# Reading a nanobody interface, one mutation at a time

## The target and its site

The target is a putative endonuclease from Bacillaceae, a small protein whose sequence may be one domain of a larger one.

Target sequence: MKDAKHYVYMLQCGDGTFYIGYTPDIERRLTMHEKGKGAKYTRGRGPFRLVYKKAFSTKKEAMQAEYMMKKMGRKEKKALVDGNI

The binder is a nanobody, a single antibody domain that reaches its target mainly through three loops, CDR1, CDR2 and CDR3.

Starting nanobody: QVQLVESGGGSVQPGGSLRLSCVVSGYTYSVLLAGWFRQVPGKGLEWVSGILAKSSYKYYADSVKGRFTISQDNAKNTVYLQMNSLKPEDTAMYYCAAIVPNSKTNTWKVYWGKGTQVTVSS

This is the structural model for those sequences.
């Protein structure tokens, strides 16, 4: 295949809260969230907006980064989005 | 190549303080996020603290909040962990980690240090 990509991404939910996850396929994952099949936390919290993503070359690295980033509170997540990279 | 080198570990009595340093070398770009982890004997890797490099926002595990302070010095490419009011349960190997851009692949990469030992005992 071509270059495999592993994403850590952040959604802004309809209620303004943020969700961070891992996926190899952003478009498919966003569709799952919109259908209420993405994650238990996001069920019923649509509509969703993809506000942040970063690509990693390996799944292991993406999962490690997701673990670090998931520990952020709302204030830190908003700062990440507002600061752009 | 990016490297992370921790220092500042050692042995202290309960109630004591240590400051860990993590020097990030090998690139000119700012890290996205840096953090500290620890491995306590008999347990898996535990997240301790993180810092968003651009905004300097900091966040902590509940077990260390109020006692540990993460900080950075961008001029020295160094991330610090000030550890106060140390307890025996803080004994662990402490690792720093950073998320750093890889401009050649338009991707981000996670780097880890080799660790520095912290021992808190009477």
């Amino acid at each position: 295949m071509k270059d495999a990509k592993h994403y850590v991404y952040m959604l802004q939910c309809g209620d303004g809260t943020f969700y961070i996850g891992y996926t190899p396929d952003i478009e498919r994952r966003l569709t799952m969230h919109e259908k209420g099949k993405g994650a238990k936390y996001t069920r019923g919290r649509g509509p969703f907006r993809l506000v942040y993503k970063k690509a990693f070359s390996t799944k292991k690295e993406a999962m490690q980064a997701e673990y670090m980033m998931k520990k952020m509170g709302r204030k830190e997540k908003k700062a990440l989005v507002d600061g752009n990279i | 190549q990016v490297q992370l080198v921790e220092s500042g570990g050692g042995s202290v009595q309960p109630g004591g303080s240590l400051r860990l340093s993590c020097v990030v070398s090998g690139y000119t770009y700012s890290v996205l996020l840096a953090g500290w982890f620890r491995q306590v004997p008999g347990k898996g890797l535990e997240w301790v603290s993180g810092i968003l490099a651009k905004s300097s926002y900091k966040y902590y595990a509940d077990s260390v909040k109020g006692r540990f302070t993460i900080s950075q010095d961008n001029a020295k490419n160094t991330v610090y962990l000030q550890m106060n009011s140390l307890k025996p349960e803080d004994t662990a190997m402490y690792y720093c980690a950073a998320i750093v851009p890889n401009s050649k692949t338009n991707t981000w990469k996670v780097y880890w240090g080799k660790g520095t030992q912290v021992t808190v005992s009477s």

Binder residues are numbered sequentially along this chain, not by an antibody scheme. Everything below, from the structures to the binding effects, was computed; nothing was measured in a laboratory.

The site on the target has three parts. A short strand, Lys54 to Phe56, runs into Ser57. A helical surface carries Glu61, Gln64, Ala65, Tyr67, Met68 and Met69, then continues through Met72 and Glu76. At the far end sit Leu80, Gly83 and Ile85. Much of this surface is greasy, with charges at its edges.

In the starting model, the nanobody's CDR3 lies along the strand: Trp108 covers Lys54 and Phe56 and pairs backbone to backbone with Ala55, while Ile99 sits among Phe56, Ala65 and Met68. CDR2 covers the helix around Met72 and Glu76 through Leu52, Tyr57 and Tyr59. The side chain of Lys54 in CDR2 hydrogen-bonds to the backbone of the target's Gly83. Framework residues Phe37, Trp47 and Trp112 fill in around Tyr67, Met68, Lys71 and Gln64.

In each round, mutations were made to the incumbent, the best design so far.

## CDR3 along the strand

Round 1 combined K54T and K58H in CDR2 with I99Q and K109Y in CDR3. The variant is expected to be a much weaker binder, so the starting design remained the incumbent. Ile99 had been nestled against Phe56, Ala65 and Met68, and Lys54 had been bonded to Gly83. The model gave no trustworthy placement for any of the four new side chains. One likely contributor is glutamine's polarity, a poor match for the greasy pocket around Ile99, but the four changes can't be separated.

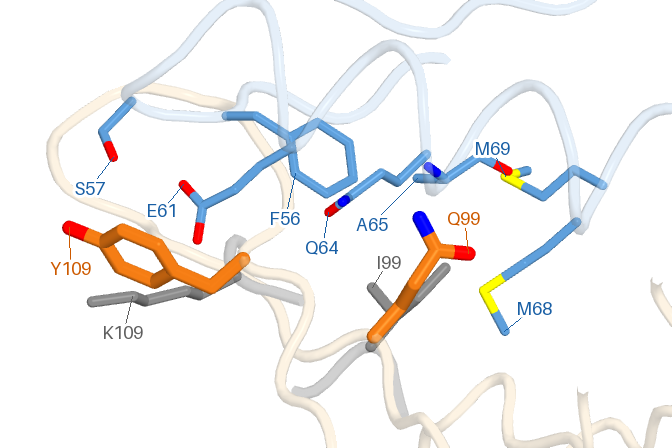
I99Q and K109Y laid onto the earlier design's pose, with old side chains in gray, new ones in orange and target residues including Phe56, Glu61 and Met68 in blue. Only one of the repeated predictions is pictured each time, with dashes for its possible hydrogen bonds; the text follows the consensus of the predictions, so the two can differ.

Round 2 made a single change, W108L, in the middle of CDR3. It is predicted to bind more tightly, and Leu108 was carried forward. The contacts don't explain why: leucine covers the same Lys54 and Phe56 and keeps the backbone pairing with Ala55, while neighboring Ile99 even loses its contact with Phe56. What they do show is that a smaller greasy side chain can do the tryptophan's job here.

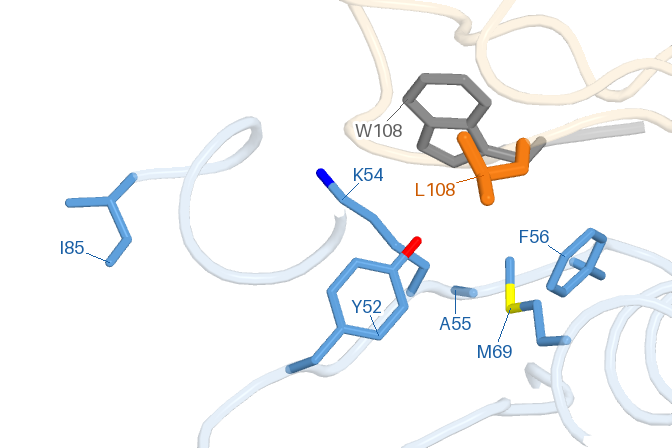
W108L beside the target's Lys54, Ala55 and Phe56.

Round 3 paired L52V in CDR2 with L108D in CDR3. Together they are expected to reduce affinity greatly, and the incumbent stood. Asp108 gained a hydrogen bond to the target's Tyr52 and kept the backbone pairing with Ala55, while Val52 shifted from Met72 toward Ala79 and Leu80. Those gains evidently did not compensate in the model, perhaps because a charged aspartate suits the face of Phe56 less well than leucine does.

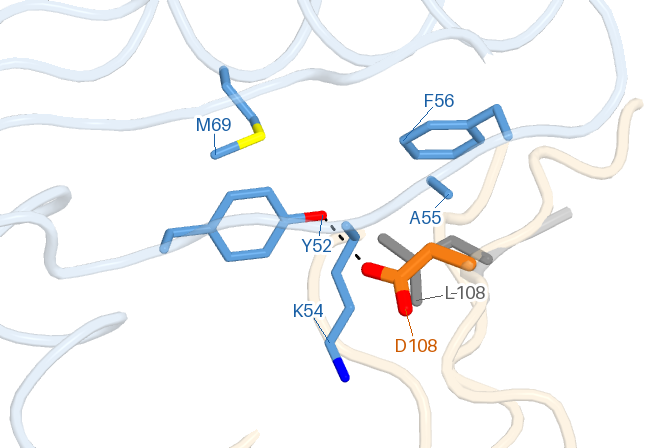
L108D with the target's Tyr52, Lys54, Ala55 and Phe56.

## CDR2 on the helix, CDR3 at Glu61

Round 4 tried L52I alone. No real change in affinity is expected, and the incumbent was kept. Isoleucine rests on Met72 and Glu76 just as leucine did. Nearby, CDR1 adjusted: Leu32 moved from Leu80 to Ile85, and Leu33 picked up Met72. Two greasy side chains of equal size appear interchangeable here.

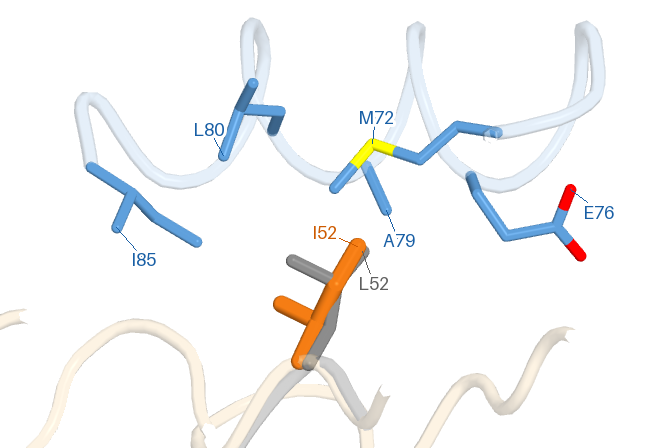
L52I near the target's Met72, Glu76, Leu80 and Ile85.

Round 5 repeated L52I and added K109R in CDR3. The pair is expected to enhance affinity, and both mutations joined the incumbent. Lys109 had only grazed Phe56 and Glu61; Arg109 lies against Glu61 and forms a salt bridge with it. Since L52I alone had made no difference, the gain points to the arginine, whose positive charge is well matched to the glutamate.

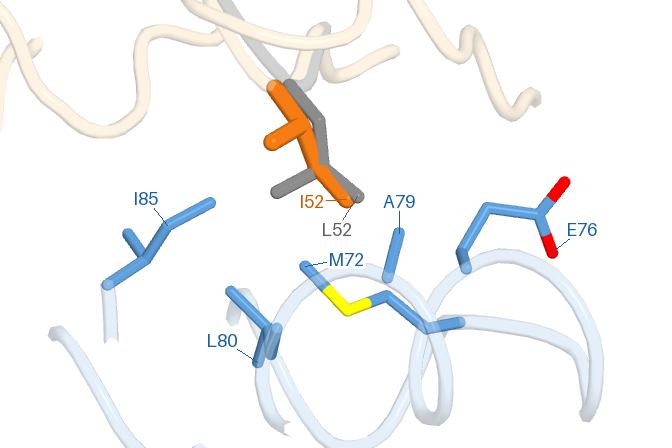
L52I near the target's Met72, Glu76, Leu80 and Ile85, in the variant that also carries K109R.

## The strand's end at Ser57

Round 6 brought together L32D in CDR1, I52V in CDR2, and T107I and L108E in CDR3. This combination is predicted to bind more weakly and was set aside. In the incumbent, Thr107 hydrogen-bonded to Ser57, and Leu32 covered Ile85. Asp32 lost that greasy contact, and Ile107 touches Ser57 without the hydrogen bond, which its side chain cannot make. Glu108 did form a salt bridge with Lys54, yet the whole still came out behind. Which change mattered most is unknown.

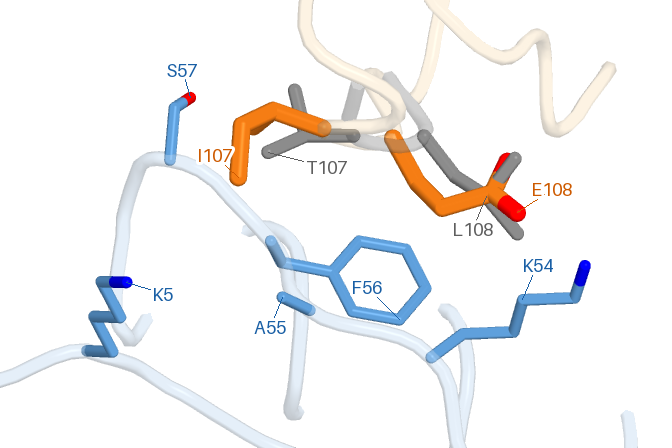
L108E and T107I around the target's Lys54, Ala55, Phe56 and Ser57.

Round 7 tested K58S in CDR2 with N106D in CDR3. Affinity is expected to stay about level, and neither mutation was kept. Position 58 merely brushes Glu76 with either residue. Asn106 had no lasting contact with the target, and Asp106 only skims Ala55. With so little touching, there was probably little to gain or lose.

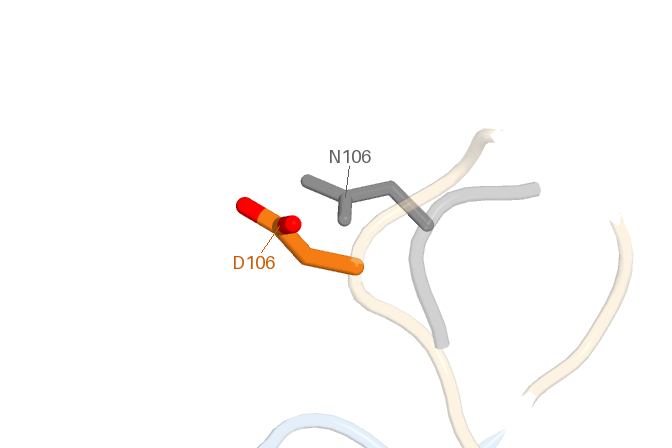
N106D in CDR3, with no target residue close enough to be drawn.

## The helix from Glu61 to Met72

Round 8 combined I52Y and K58N in CDR2 with L108M and V110F in CDR3. It is expected to hurt binding badly, leaving the incumbent in place. Tyr52 left Met72 and Glu76 for Leu80 and Ile85. Phe110 kept its backbone hydrogen bond to Glu61 but swapped Phe56 for Gln64, Ala65 and Met68, and Ile99 lost Met68. The bulk of the new aromatic rings may have disturbed a close fit, though no single change can be blamed.

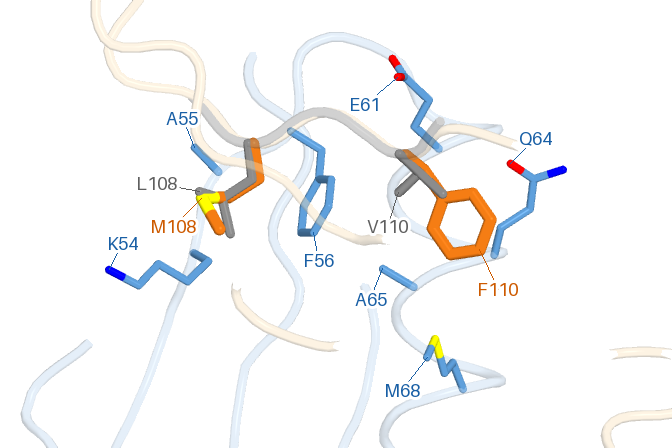
V110F and L108M near the target's Phe56, Glu61, Ala65 and Met68.

Round 9 put I52T and Y59F in CDR2 alongside L108I and R109Q in CDR3. The result is predicted to bind far more weakly, and it was dropped. Tyr59 had used its side chain to hydrogen-bond to the backbone of Met68 while covering Lys71, Met72 and Glu76; Arg109 held Glu61. The model could not settle the mutated residues with confidence. A plausible factor is that uncharged glutamine cannot form a salt bridge with Glu61, but the other three changes remain suspects.

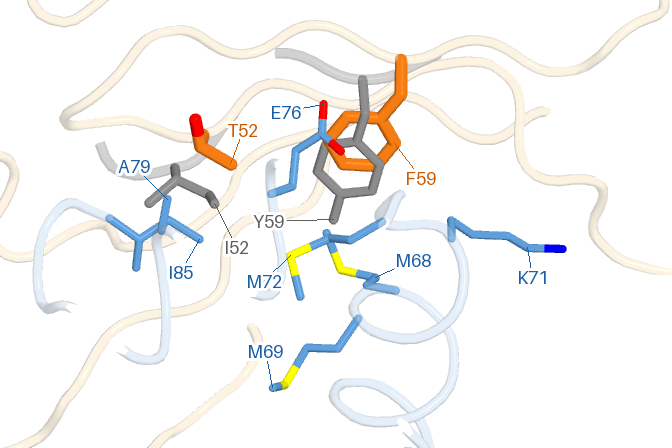
Y59F and I52T near the target's Met68, Lys71, Met72 and Glu76.

Round 10 joined L32D in CDR1, Y59K in CDR2, and T107S and L108K in CDR3. A large loss of affinity is expected, so the incumbent survived. The affected positions had covered Ile85, the Met68 to Glu76 stretch, and the strand from Lys54 to Ser57, and none of the replacements could be placed reliably. Lys108 would bring a positive charge to a spot beside the target's own Lys54, which may have contributed.

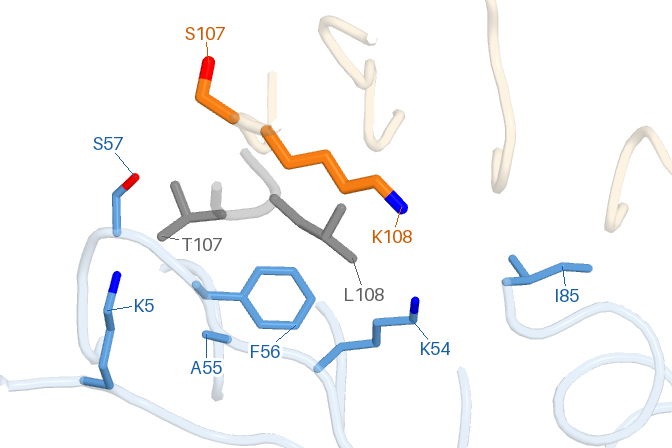
L108K and T107S laid onto the earlier design's pose, near the target's Lys54, Ala55, Phe56 and Ser57.

## CDR1 and the edges of the site

Round 11 combined L32E in CDR1, Y57S in CDR2, and L108D and R109S in CDR3. It is expected to be a weaker binder, and the incumbent held. Glu32 gained a salt bridge with Lys54. Against that, Ser57 of the binder only skims Glu76 and Ala79 where Tyr57 had covered them and Lys75, Asp108 lost its hold on Lys54, and Ser109 lost the salt bridge with Glu61. Serine's small, uncharged side chain is a likely part of the story at both positions.

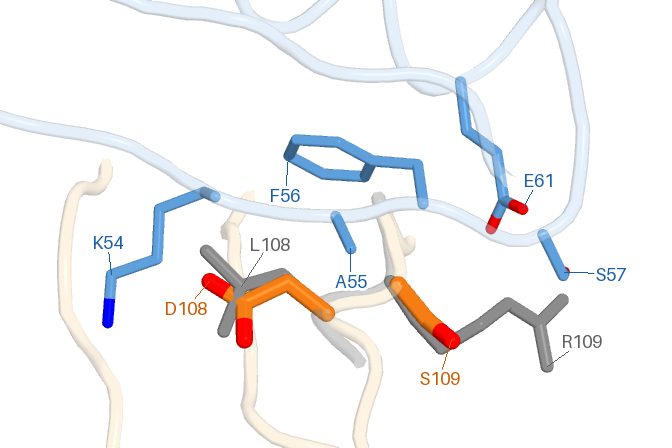
L108D and R109S near the target's Lys54, Phe56 and Glu61.

Round 12 isolated N106D. It is predicted to make next to no difference, and Asn106 stayed. As before, aspartate barely reaches Ala55, where asparagine had no steady contact at all. A residue this far from the target probably has little influence on binding.

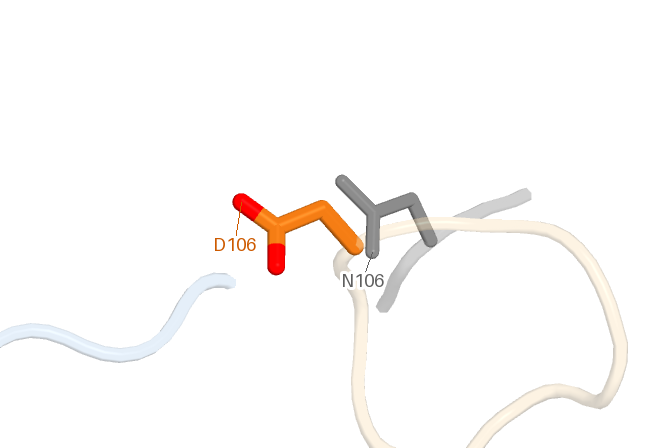
N106D on its own, with no target residue close enough to be drawn.

Round 13 mixed L32F and G35A in CDR1 with I99F and R109L in CDR3. The variant is expected to bind much more weakly, and nothing was carried forward. Ile99 had been lodged among Phe56, Ala65 and Met68, and Arg109 had been paired with Glu61; the model offered no dependable position for their replacements. Leucine has no charge to offer Glu61, which may account for part of the loss.

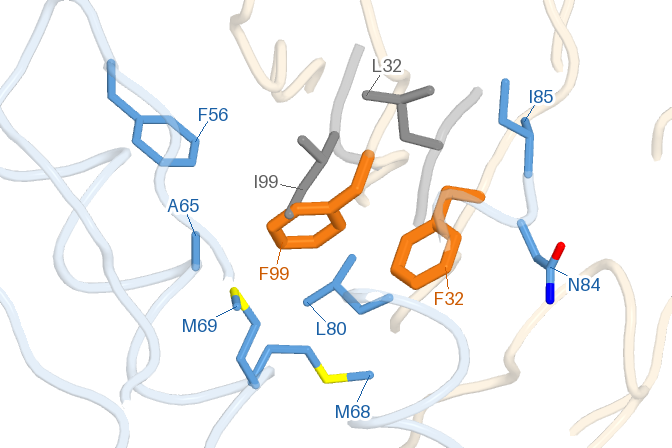
I99F and L32F near the target's Phe56, Ala65, Met68 and Ile85.

## Positions 52 and 99 in the greasy surface

Round 14 changed only I52K. This one mutation is expected to reduce affinity severely, and Ile52 was retained. Isoleucine had rested on Met72 and Glu76, while the lysine found no dependable position. Glu76 might seem an inviting partner for a positive charge, but lysine is probably a poor substitute for a greasy side chain beside Met72.

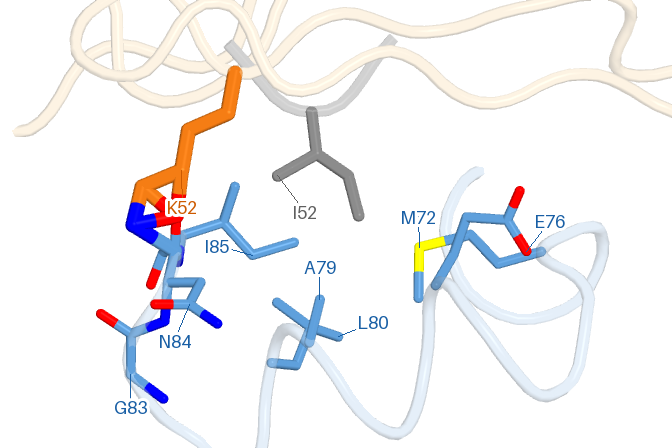
I52K near the target's Met72, Glu76, Leu80 and Ile85.

Round 15 grouped I52V in CDR2 with I99E, N106Y and L108P in CDR3. It is predicted to be a far weaker binder, and the incumbent was unchanged. Ile99 and Leu108 had together covered Phe56, and none of the new residues could be modelled with confidence. A glutamate at 99 would place a charge among Phe56, Ala65 and Met68, a likely though unproven source of trouble.

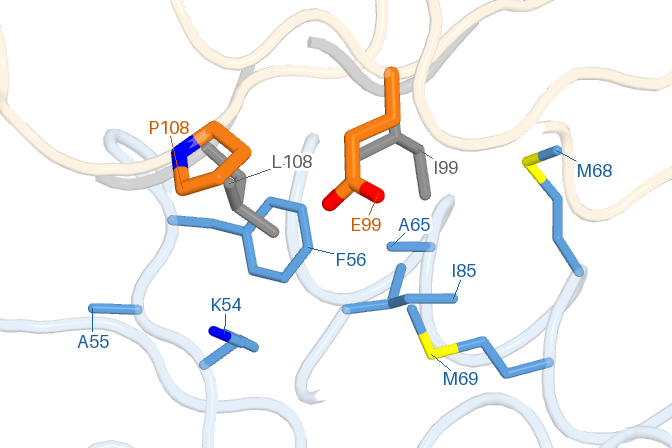
I99E and L108P laid onto the earlier design's pose, near the target's Ala55, Phe56, Ala65 and Met68.

## The far end at Gly83 and Ile85

Round 16 combined A34W in CDR1, K54R and S55I in CDR2, and N102D in CDR3. The set is expected to help, and all four mutations entered the incumbent. Lys54 had by then lost its steady contact with the target. Arg54 hydrogen-bonds through its side chain to the backbone of Gly83 and lies against Ile85, which Ile52 now touches too. Ile55 grazes Ala79 and Ile85, Trp34 only brushes Met68, and Asp102 touches nothing steadily. Hydrogen bonds to Ser57 were lost from CDR3. Arginine's long, polar-tipped side chain may suit this end, but the four effects were not separated.

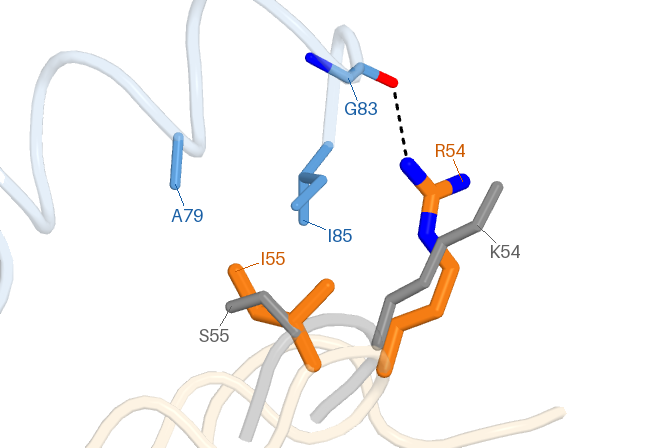
K54R and S55I near the target's Ala79, Gly83 and Ile85.

Round 17 tested I99V alone. Affinity is expected to hold steady, and Ile99 was kept. Valine still covers Phe56 and Met68 but gives up Ala65. It is slightly smaller and equally greasy, which probably explains why so little changed.

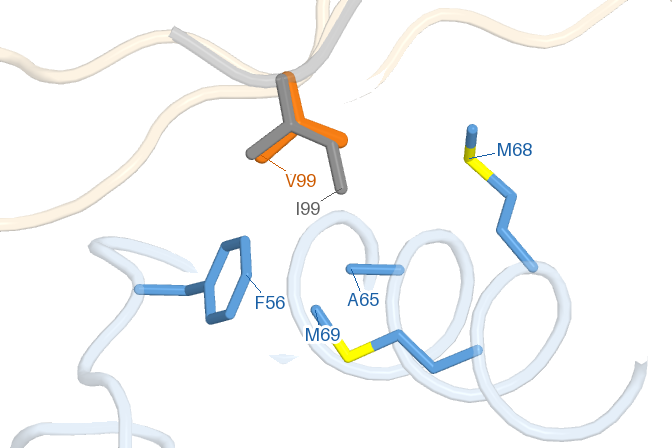
I99V near the target's Phe56, Ala65 and Met68.

The best design overall is therefore the one from round 16, carrying A34W, L52I, K54R, S55I, N102D, W108L and K109R. It is predicted to bind far more tightly than the start.

Final nanobody: QVQLVESGGGSVQPGGSLRLSCVVSGYTYSVLLWGWFRQVPGKGLEWVSGIIARISYKYYADSVKGRFTISQDNAKNTVYLQMNSLKPEDTAMYYCAAIVPDSKTNTLRVYWGKGTQVTVSS

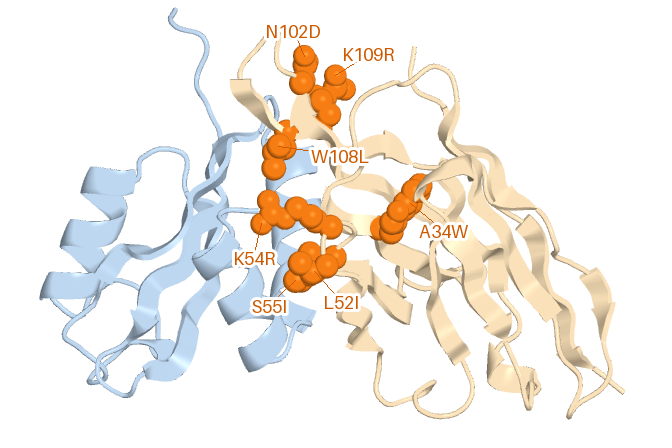
The whole final complex, with the target in pale blue, the binder in pale orange and the side chains that differ from the start as orange spheres.

## What this target wants from a binder

The predictions favor a greasy center with charge matched at the edges. At position 99, facing Phe56 and Met68, isoleucine and valine serve about equally; glutamine, phenylalanine and glutamate appeared only in combinations that fared much worse. At 52, isoleucine and leucine are interchangeable beside Met72, and lysine alone is strongly disfavored. At 108, leucine is preferred to tryptophan over Lys54 and Phe56. Charged replacements there always came in losing groups, even when they formed new polar contacts.

At the edges, arginine at 109 is the clearest charge match, facing Glu61. Arginine at 54 is a promising anchor for Gly83 and Ile85, though its share of the credit is unsettled. Tyr57 and Tyr59 cover the helix, and their replacements appeared only in losing mixtures, so keeping them is the cautious choice. Val110 deserves similar care. Phe37, Trp47 and Trp112 also contribute contacts but were never varied.

Position 106 has little effect with asparagine or aspartate, and serine at 58 looks tolerated. The main things to avoid are charges placed against the greasy center and the loss of arginine's partnership with Glu61. A new salt bridge or hydrogen bond is no guarantee of a better design if it costs greasy cover elsewhere.